What one helical face of Capnocytophaga deoxynucleoside kinase asks of a nanobody

The surface in question is mostly helical. Its middle is greasy and aromatic (Leu7, Leu12, Tyr13, Met14, Phe17), with His10 and Asn16 alongside. Charge sits around it: Lys6, Glu9, Lys43 and Asp47, next to Tyr44. Thr19 adds a small polar spot on a loop. The target is a deoxynucleoside kinase, or perhaps one domain of it, and the binder is a single-domain antibody (nanobody). Everything here, structures and rankings alike, is computed; nobody has measured any of it. Residues are numbered straight along each chain, not by an antibody scheme.

Target sequence: MEEFVKLVEHILYMENFNTAITPDLKQKFIELNRTYGNNVPDKYKADVNRLYNSFRDKQSVEVDSNAYAVS
Starting binder: QVQLVESGGGSVQPGESLRLSCQASGRSLDGGVMAWYRQAPGKQRELVARIFRLGVTEYGDSAWGRFTISRDNTRNTVYLQMTSLNVEDTAVYYCNGVLLVRGGTTTFRDYWGRGTQVTVSS

Here is the predicted structure of the unmutated complex.
Amino acid sequence: MEEFVKLVEHILYMENFNTAITPDLKQKFIELNRTYGNNVPDKYKADVNRLYNSFRDKQSVEVDSNAYAVS
Amino acid sequence: QVQLVESGGGSVQPGESLRLSCQASGRSLDGGVMAWYRQAPGKQRELVARIFRLGVTEYGDSAWGRFTISRDNTRNTVYLQMTSLNVEDTAVYYCNGVLLVRGGTTTFRDYWGRGTQVTVSS
Repeated sequence: MEEFVKLVEHILYMENFNTAITPDLKQKFIELNRTYGNNVPDKYKADVNRLYNSFRDKQSVEVDSNAYAVS
Repeated sequence: QVQLVESGGGSVQPGESLRLSCQASGRSLDGGVMAWYRQAPGKQRELVARIFRLGVTEYGDSAWGRFTISRDNTRNTVYLQMTSLNVEDTAVYYCNGVLLVRGGTTTFRDYWGRGTQVTVSS
């Protein structure tokens, strides 16, 4: 849990300074979120949900750009 | 609340070194981002160096690998080690801290010191 919260805070600071979030850091967030995401302190829940959707949506955009059968 | 106090500024000759210190009081900044900025007369304030909680550092172009930012969380202090100083490094150097705040409408809060003068002249 402490490792996950520290990673979340680190990402929030990087966003504030427009520092690029590397694919490795995104992957680490996704991995830790599977274990700890449902149990984060309330003050981080909104940020965790937003980050998860942001990192997943980039993957979804890549998949959607190849999903011609849907439209 | 955070108060930032810079020290270690002064007058030196080209080629010499200085170490700036910035001590935070009020609350710990070990969870926050600390930075040094500088402003020379007639120029905009520019980033010199920044250090994140996990040890990631960023340097402004002016540092040219000559400056090193570090922090001592037990003393709630951030340092700027400056080497190979030249006349273009003459400026007021400001300590900056950014703390993530979870309350009201403000997510991040900036704190600034009053600055310390560094003068490099022959």

Each variant below is compared with the parent sequence, meaning the best design so far.

1. The first variant carries three substitutions in the third binding loop (CDR3): Leu99 to Phe, Leu100 to Pro and Phe108 to Leu. What the old residues touch can't be said, because the model finds no trustworthy placement for the starting binder. The variant is inferior by the score, and the parent sequence stays. The new residues have no reliable placement either, so the contacts explain nothing here.

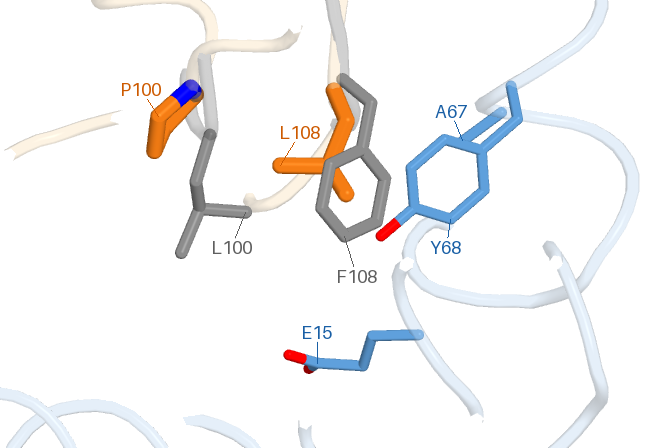
Close-up of Phe108 to Leu and Leu100 to Pro, old side chains gray, new ones orange and the target's Glu15, Ala67 and Tyr68 blue, with the old binder laid onto the new pose. Throughout, dashed lines are the polar contacts of just the one model drawn; the text counts only contacts that most of the models share.

2. Next comes a single substitution in the same loop, Leu100 to Val. The parent sequence is still the starting one, so the old leucine has no dependable contacts to report. By the score this variant is inferior, and it is dropped. Valine's contacts are just as uncertain, which leaves the result unexplained.

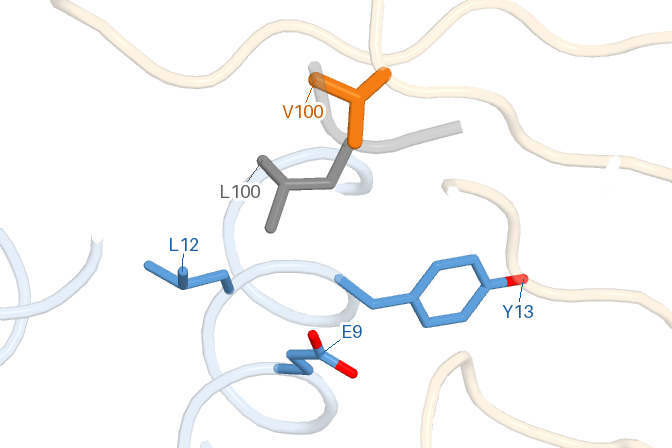
Close-up of Leu100 to Val, with the target's Glu9, Leu12 and Tyr13.

3. Two arginines change together: Arg53 to Pro in the second loop (CDR2) and Arg102 to Leu in CDR3. Neither arginine has a reliable partner beforehand. The variant is superior by the score and becomes the parent sequence. The model now settles on a placement, with Pro53 against the target's Tyr13 and Leu102 against its Lys43 and Tyr44. One likely factor is that Leu102 no longer brings a positive charge near Lys43, though the two substitutions aren't separated.

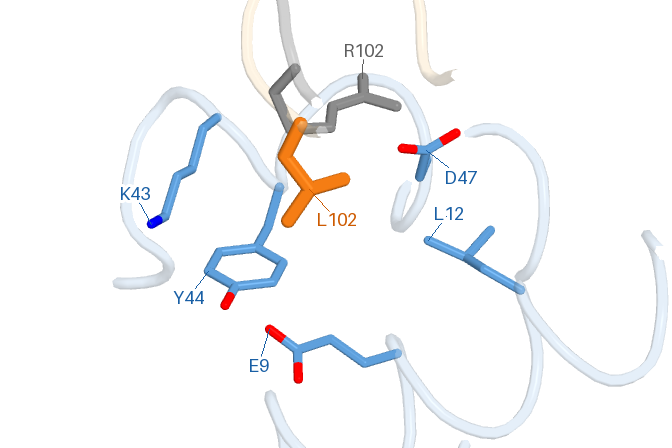
Close-up of Arg102 to Leu, with the target's Glu9, Leu12, Lys43, Tyr44 and Asp47.

4. Here Leu100 in CDR3 goes to Phe. In the parent sequence, Leu100 lies against the target's Glu9, Leu12 and Tyr13, and its backbone hydrogen-bonds to Tyr13. The variant is far inferior by the score, so the parent sequence is kept. The confident placement disappears, and with it any readable contacts. Phenylalanine is bulkier than leucine, so a shortage of room is a reasonable guess.

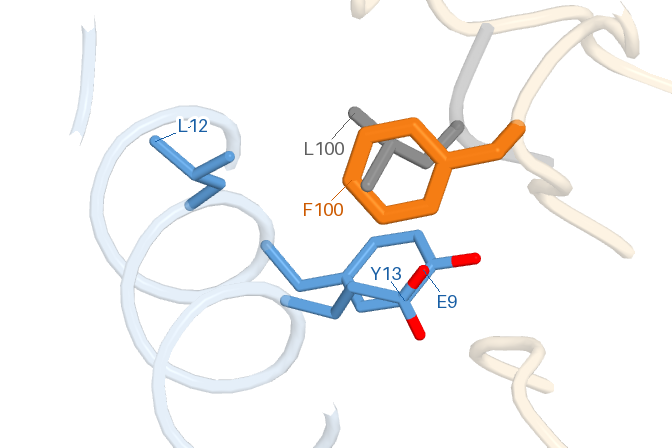
Close-up of Leu100 to Phe, with the target's Glu9, Leu12 and Tyr13.

5. This variant combines Arg50 to Ser and Glu58 to Ser in CDR2 with Leu102 to Trp in CDR3. Beforehand, Arg50 rests on the target's Phe17, Glu58 touches and hydrogen-bonds to Thr19, and Leu102 covers Lys43 and Tyr44. By the score the variant is far inferior, and it is set aside. No reliable contacts remain. The two serines are much shorter than what they replace, which may cost reach, but the trio can't be untangled here.

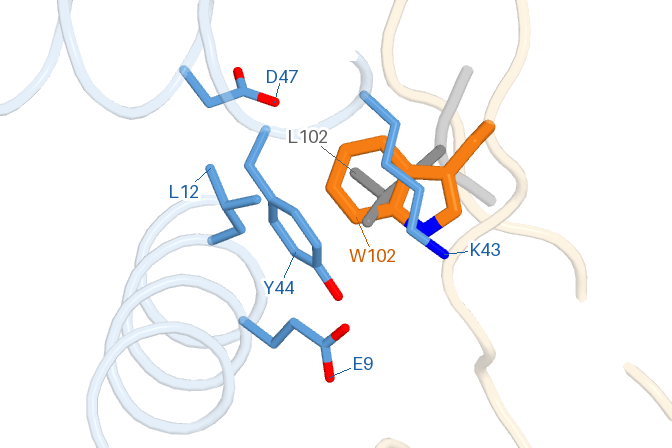
Close-up of Leu102 to Trp, with the target's Glu9, Leu12, Lys43, Tyr44 and Asp47.

6. Phe52 to Tyr in CDR2 is paired with Leu102 to Ala in CDR3. Phe52 has the widest reach of the two, touching the target's His10, Tyr13, Met14 and Phe17, while Leu102 sits on Lys43 and Tyr44. Far inferior by the score, the variant leaves the parent sequence in place. The model loses its placement again. Tyrosine adds a polar group in greasy surroundings and alanine gives up bulk; either could contribute.

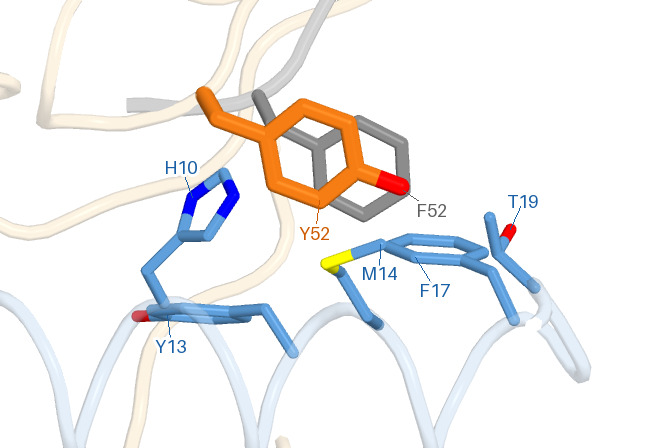
Close-up of Phe52 to Tyr, with the target's His10, Tyr13, Met14, Phe17 and Thr19.

7. Three loop positions change: Gly32 to Pro in CDR1, and Leu99 to Tyr and Thr106 to Arg in CDR3. Gly32 and Leu99 only graze the target's Tyr13, whereas Thr106 hydrogen-bonds to its Asp47. The variant is level with the parent sequence by the score, so it isn't carried forward. Pro32 and Tyr99 still only graze Tyr13. Arg106 forms a salt bridge with Asp47 and rests on Leu12, but it also comes near the target's own Arg50. That repulsion may offset the gain.

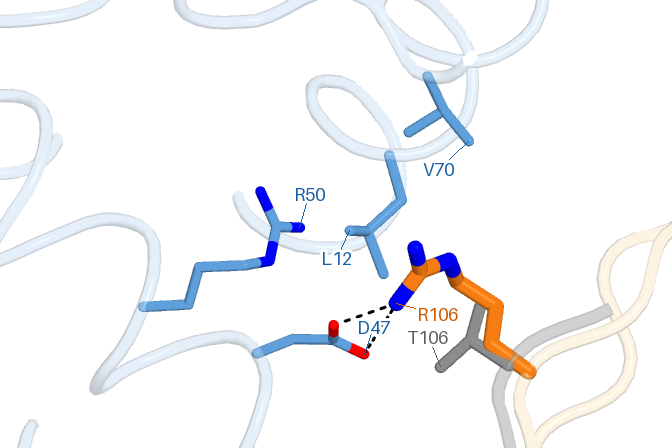
Close-up of Thr106 to Arg, with the target's Leu12, Asp47, Arg50 and Val70.

8. Arg50 to Ser in CDR2 is now tried alone. In the parent sequence, the binder's Arg50 lies against the target's Phe17. The variant is far inferior by the score and is not kept. Its placement is no longer reliable, so no new contact can be named. Serine is probably too short to cover Phe17 as arginine does, and this one substitution is enough for a large drop.

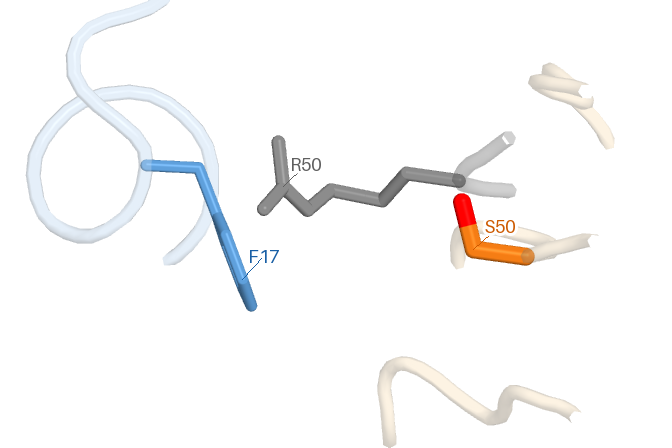
Close-up of Arg50 to Ser, with the target's Phe17.

9. Leu100 to Val returns, this time in the parent sequence that has Pro53 and Leu102. Leu100 touches the target's Glu9, Leu12 and Tyr13 and makes the backbone hydrogen bond to Tyr13. The variant is superior by the score and becomes the new parent sequence. Val100 keeps Glu9, Tyr13 and the hydrogen bond, but lets go of Leu12. The contact list alone doesn't explain a gain; a smaller side chain may simply fit better. The same substitution fared differently in the starting binder, so context matters.

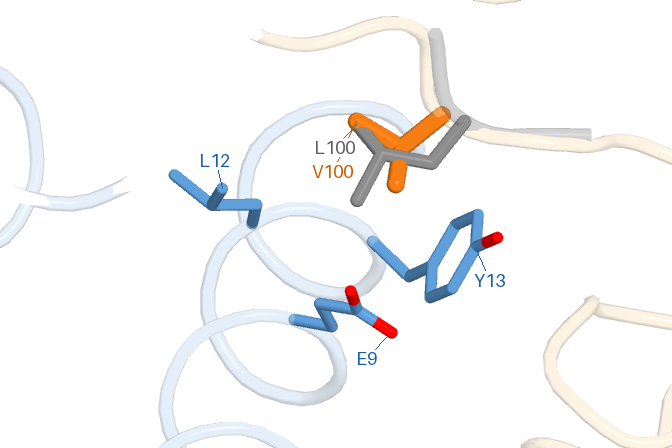
Close-up of Leu100 to Val in the later parent sequence, with the target's Glu9, Leu12 and Tyr13.

10. Leu54 to Asp is a single substitution in CDR2, where the leucine sits against the target's His10. By the score, the variant is inferior, and the parent sequence holds. Asp54 still touches His10 and adds a hydrogen bond to it. Elsewhere, Val100 picks up Leu12 while Val56 loses His10. A likely cost is putting a charged group where a greasy one was, which the extra hydrogen bond doesn't seem to repay.

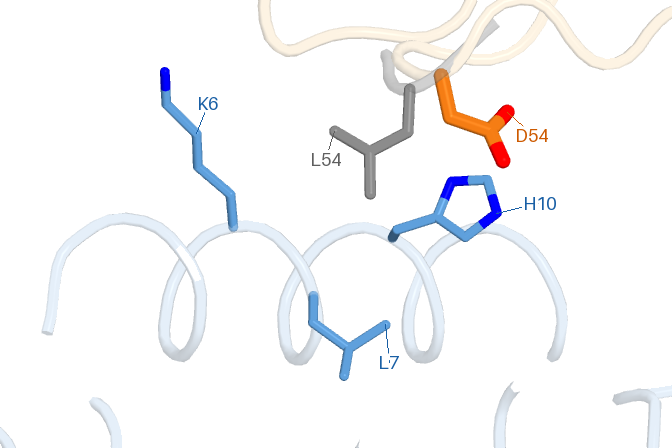
Close-up of Leu54 to Asp, with the target's Lys6, Leu7 and His10.

11. Val33 to Trp in CDR1 joins Pro53 to Asn and Leu54 to Ser in CDR2. Val33 touches the target's Tyr13 and Phe17, Pro53 touches His10 and Tyr13, and Leu54 touches His10. The variant is far inferior by the score and goes no further. None of the new residues has a dependable contact. Tryptophan may be too large for valine's place, and the other two swap greasy surface for polar, but the shares can't be divided.

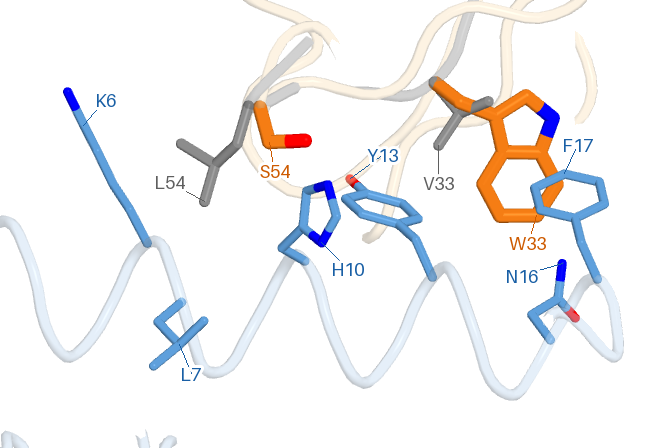
Close-up of Val33 to Trp and Leu54 to Ser, with the target's Lys6, Leu7, His10, Tyr13, Asn16 and Phe17, the variant laid onto the earlier design's pose.

12. One substitution falls in each loop: Gly31 to Asn, Pro53 to Arg and Thr106 to Leu. The backbone of Gly31 hydrogen-bonds to the target's Tyr13, Pro53 lies on His10 and Tyr13, and Thr106 hydrogen-bonds to Asp47. Again the variant is far inferior by the score, and the parent sequence remains. The placement is lost. Leucine's side chain can't hydrogen-bond to Asp47, which is one plausible loss among three changes.

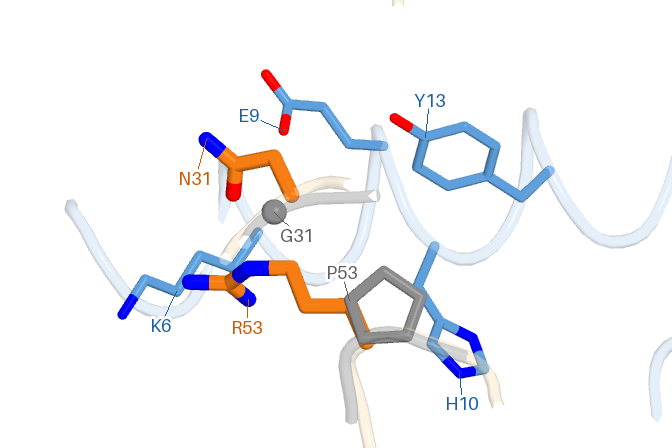
Close-up of Pro53 to Arg and Gly31 to Asn, with the target's Lys6, Glu9, His10 and Tyr13, the variant laid onto the earlier design's pose.

13. Val56 to Gly in CDR2 comes with Val100 to Leu in CDR3. Val56 touches the target's His10; Val100 touches Glu9 and Tyr13 and has the backbone hydrogen bond to Tyr13. The variant is far inferior by the score and is discarded, with no reliable contacts left. Leu100 held a confident placement in an earlier parent sequence, so suspicion falls on Gly56, which has no side chain to offer, or on the combination.

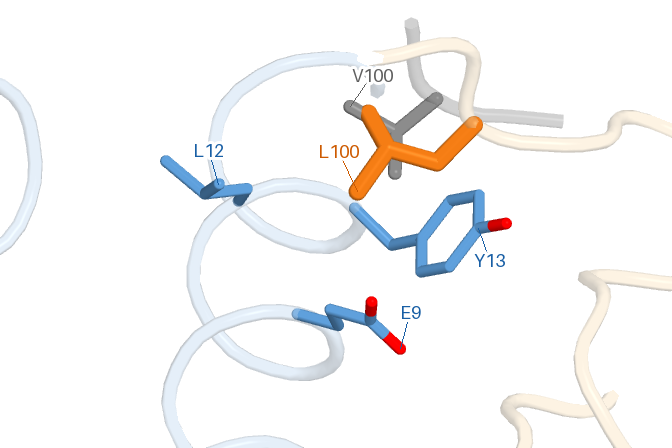
Close-up of Val100 to Leu, with the target's Glu9, Leu12 and Tyr13.

14. Three CDR3 positions change: Leu99 to Phe, Val100 to Ile and Phe108 to Val. Leu99 grazes the target's Tyr13, Val100 has the contacts just described, and Phe108 lies on Leu12, Tyr13 and Asn16. By the score this variant is far inferior, so the parent sequence stands. The new residues have no trustworthy placement. Valine is smaller than phenylalanine and lacks its ring, so position 108 may lose cover, though nothing isolates it.

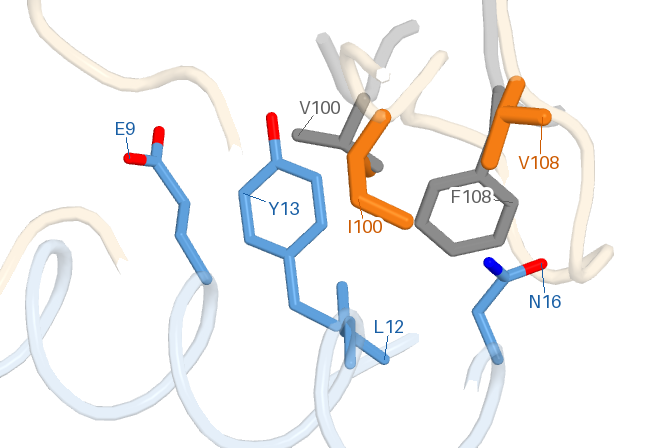
Close-up of Val100 to Ile and Phe108 to Val, with the target's Glu9, Leu12, Tyr13 and Asn16.

15. Leu29 to Phe and Asp30 to Ser in CDR1 are combined with Val56 to Tyr in CDR2. Positions 29 and 30 have no lasting contact with the target, while Val56 touches His10. The variant is superior by the score and becomes the parent sequence. Phe29 and Ser30 still make no steady contact, and Tyr56 now lies on Thr19 instead of His10. Tyrosine's larger side chain may help it cover Thr19, but the CDR1 changes could matter indirectly.

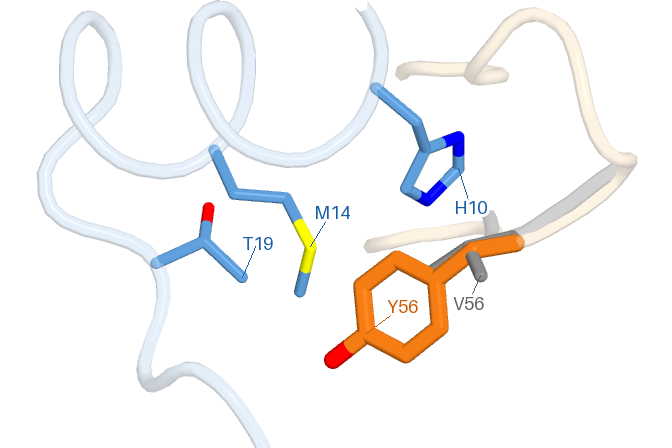
Close-up of Val56 to Tyr, with the target's His10, Met14 and Thr19.

16. This variant has Tyr56 to Val, Leu99 to Thr and Val100 to Leu. Tyr56 lies on the target's Thr19, Leu99 grazes Tyr13, and Val100 touches Glu9 and Tyr13 with its backbone hydrogen bond to Tyr13. The variant is inferior by the score, and the parent sequence is retained. Val56 goes back to His10, Thr99 still grazes Tyr13, and Leu100 regains Leu12 while keeping the rest. Two of the changes undo substitutions that came with earlier gains, which fits the result, and the extra Leu12 contact doesn't make up for it.

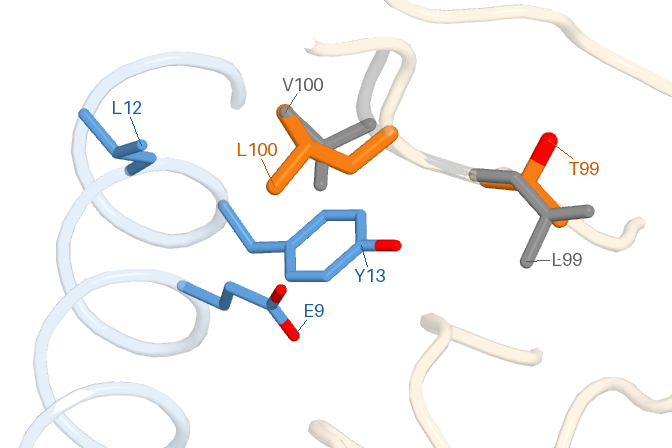
Close-up of Val100 to Leu and Leu99 to Thr, with the target's Glu9, Leu12 and Tyr13.

The overall best is therefore the variant with Phe29, Ser30 and Tyr56, built on Pro53, Leu102 and Val100. It is far superior to the starting binder by the score, and its modelled placement is confident.

Final binder: QVQLVESGGGSVQPGESLRLSCQASGRSFSGGVMAWYRQAPGKQRELVARIFPLGYTEYGDSAWGRFTISRDNTRNTVYLQMTSLNVEDTAVYYCNGVLVVLGGTTTFRDYWGRGTQVTVSS

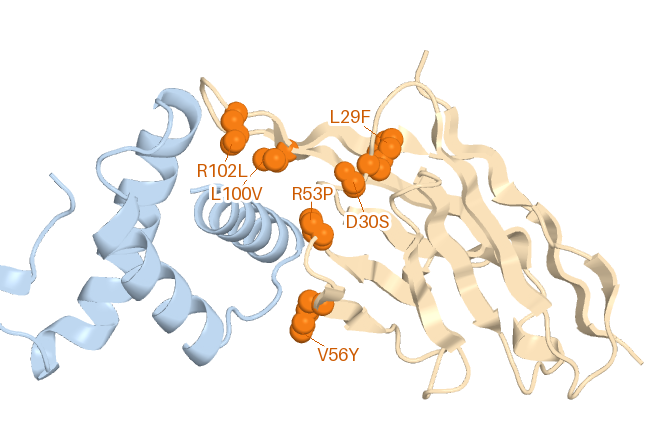
The whole final complex, target pale blue and binder pale orange, with the side chains that differ from the start as orange spheres.

So what does this target want? The predictions favor a greasy, well-fitted core around Tyr13 and Phe17, with polar contacts at its edges. The clearest lessons come from single substitutions. Position 50 needs a long side chain such as arginine over Phe17, not serine. Position 100 wants a modest aliphatic: valine is preferred over leucine once the binder is well placed, and phenylalanine should be avoided. Position 54 favors leucine by His10 over aspartate.

Other lessons are softer, because the edits came together. Keep phenylalanine at 52 and 108, valine at 33, proline at 53 and leucine at 102; every replacement tried there from a confidently placed parent sequence belongs to a far inferior variant. Glycine at 31, with its backbone hydrogen bond to Tyr13, and glutamate at 58, by Thr19, are also best left alone on present evidence. Tyrosine looks good at 56, and glycine looks risky. At 106, a side chain that can pair with Asp47 seems sensible: threonine does, and arginine comes out level in its group, with the target's Arg50 as a caution. Position 99 only grazes the target, so it is an unlikely place to look for large gains.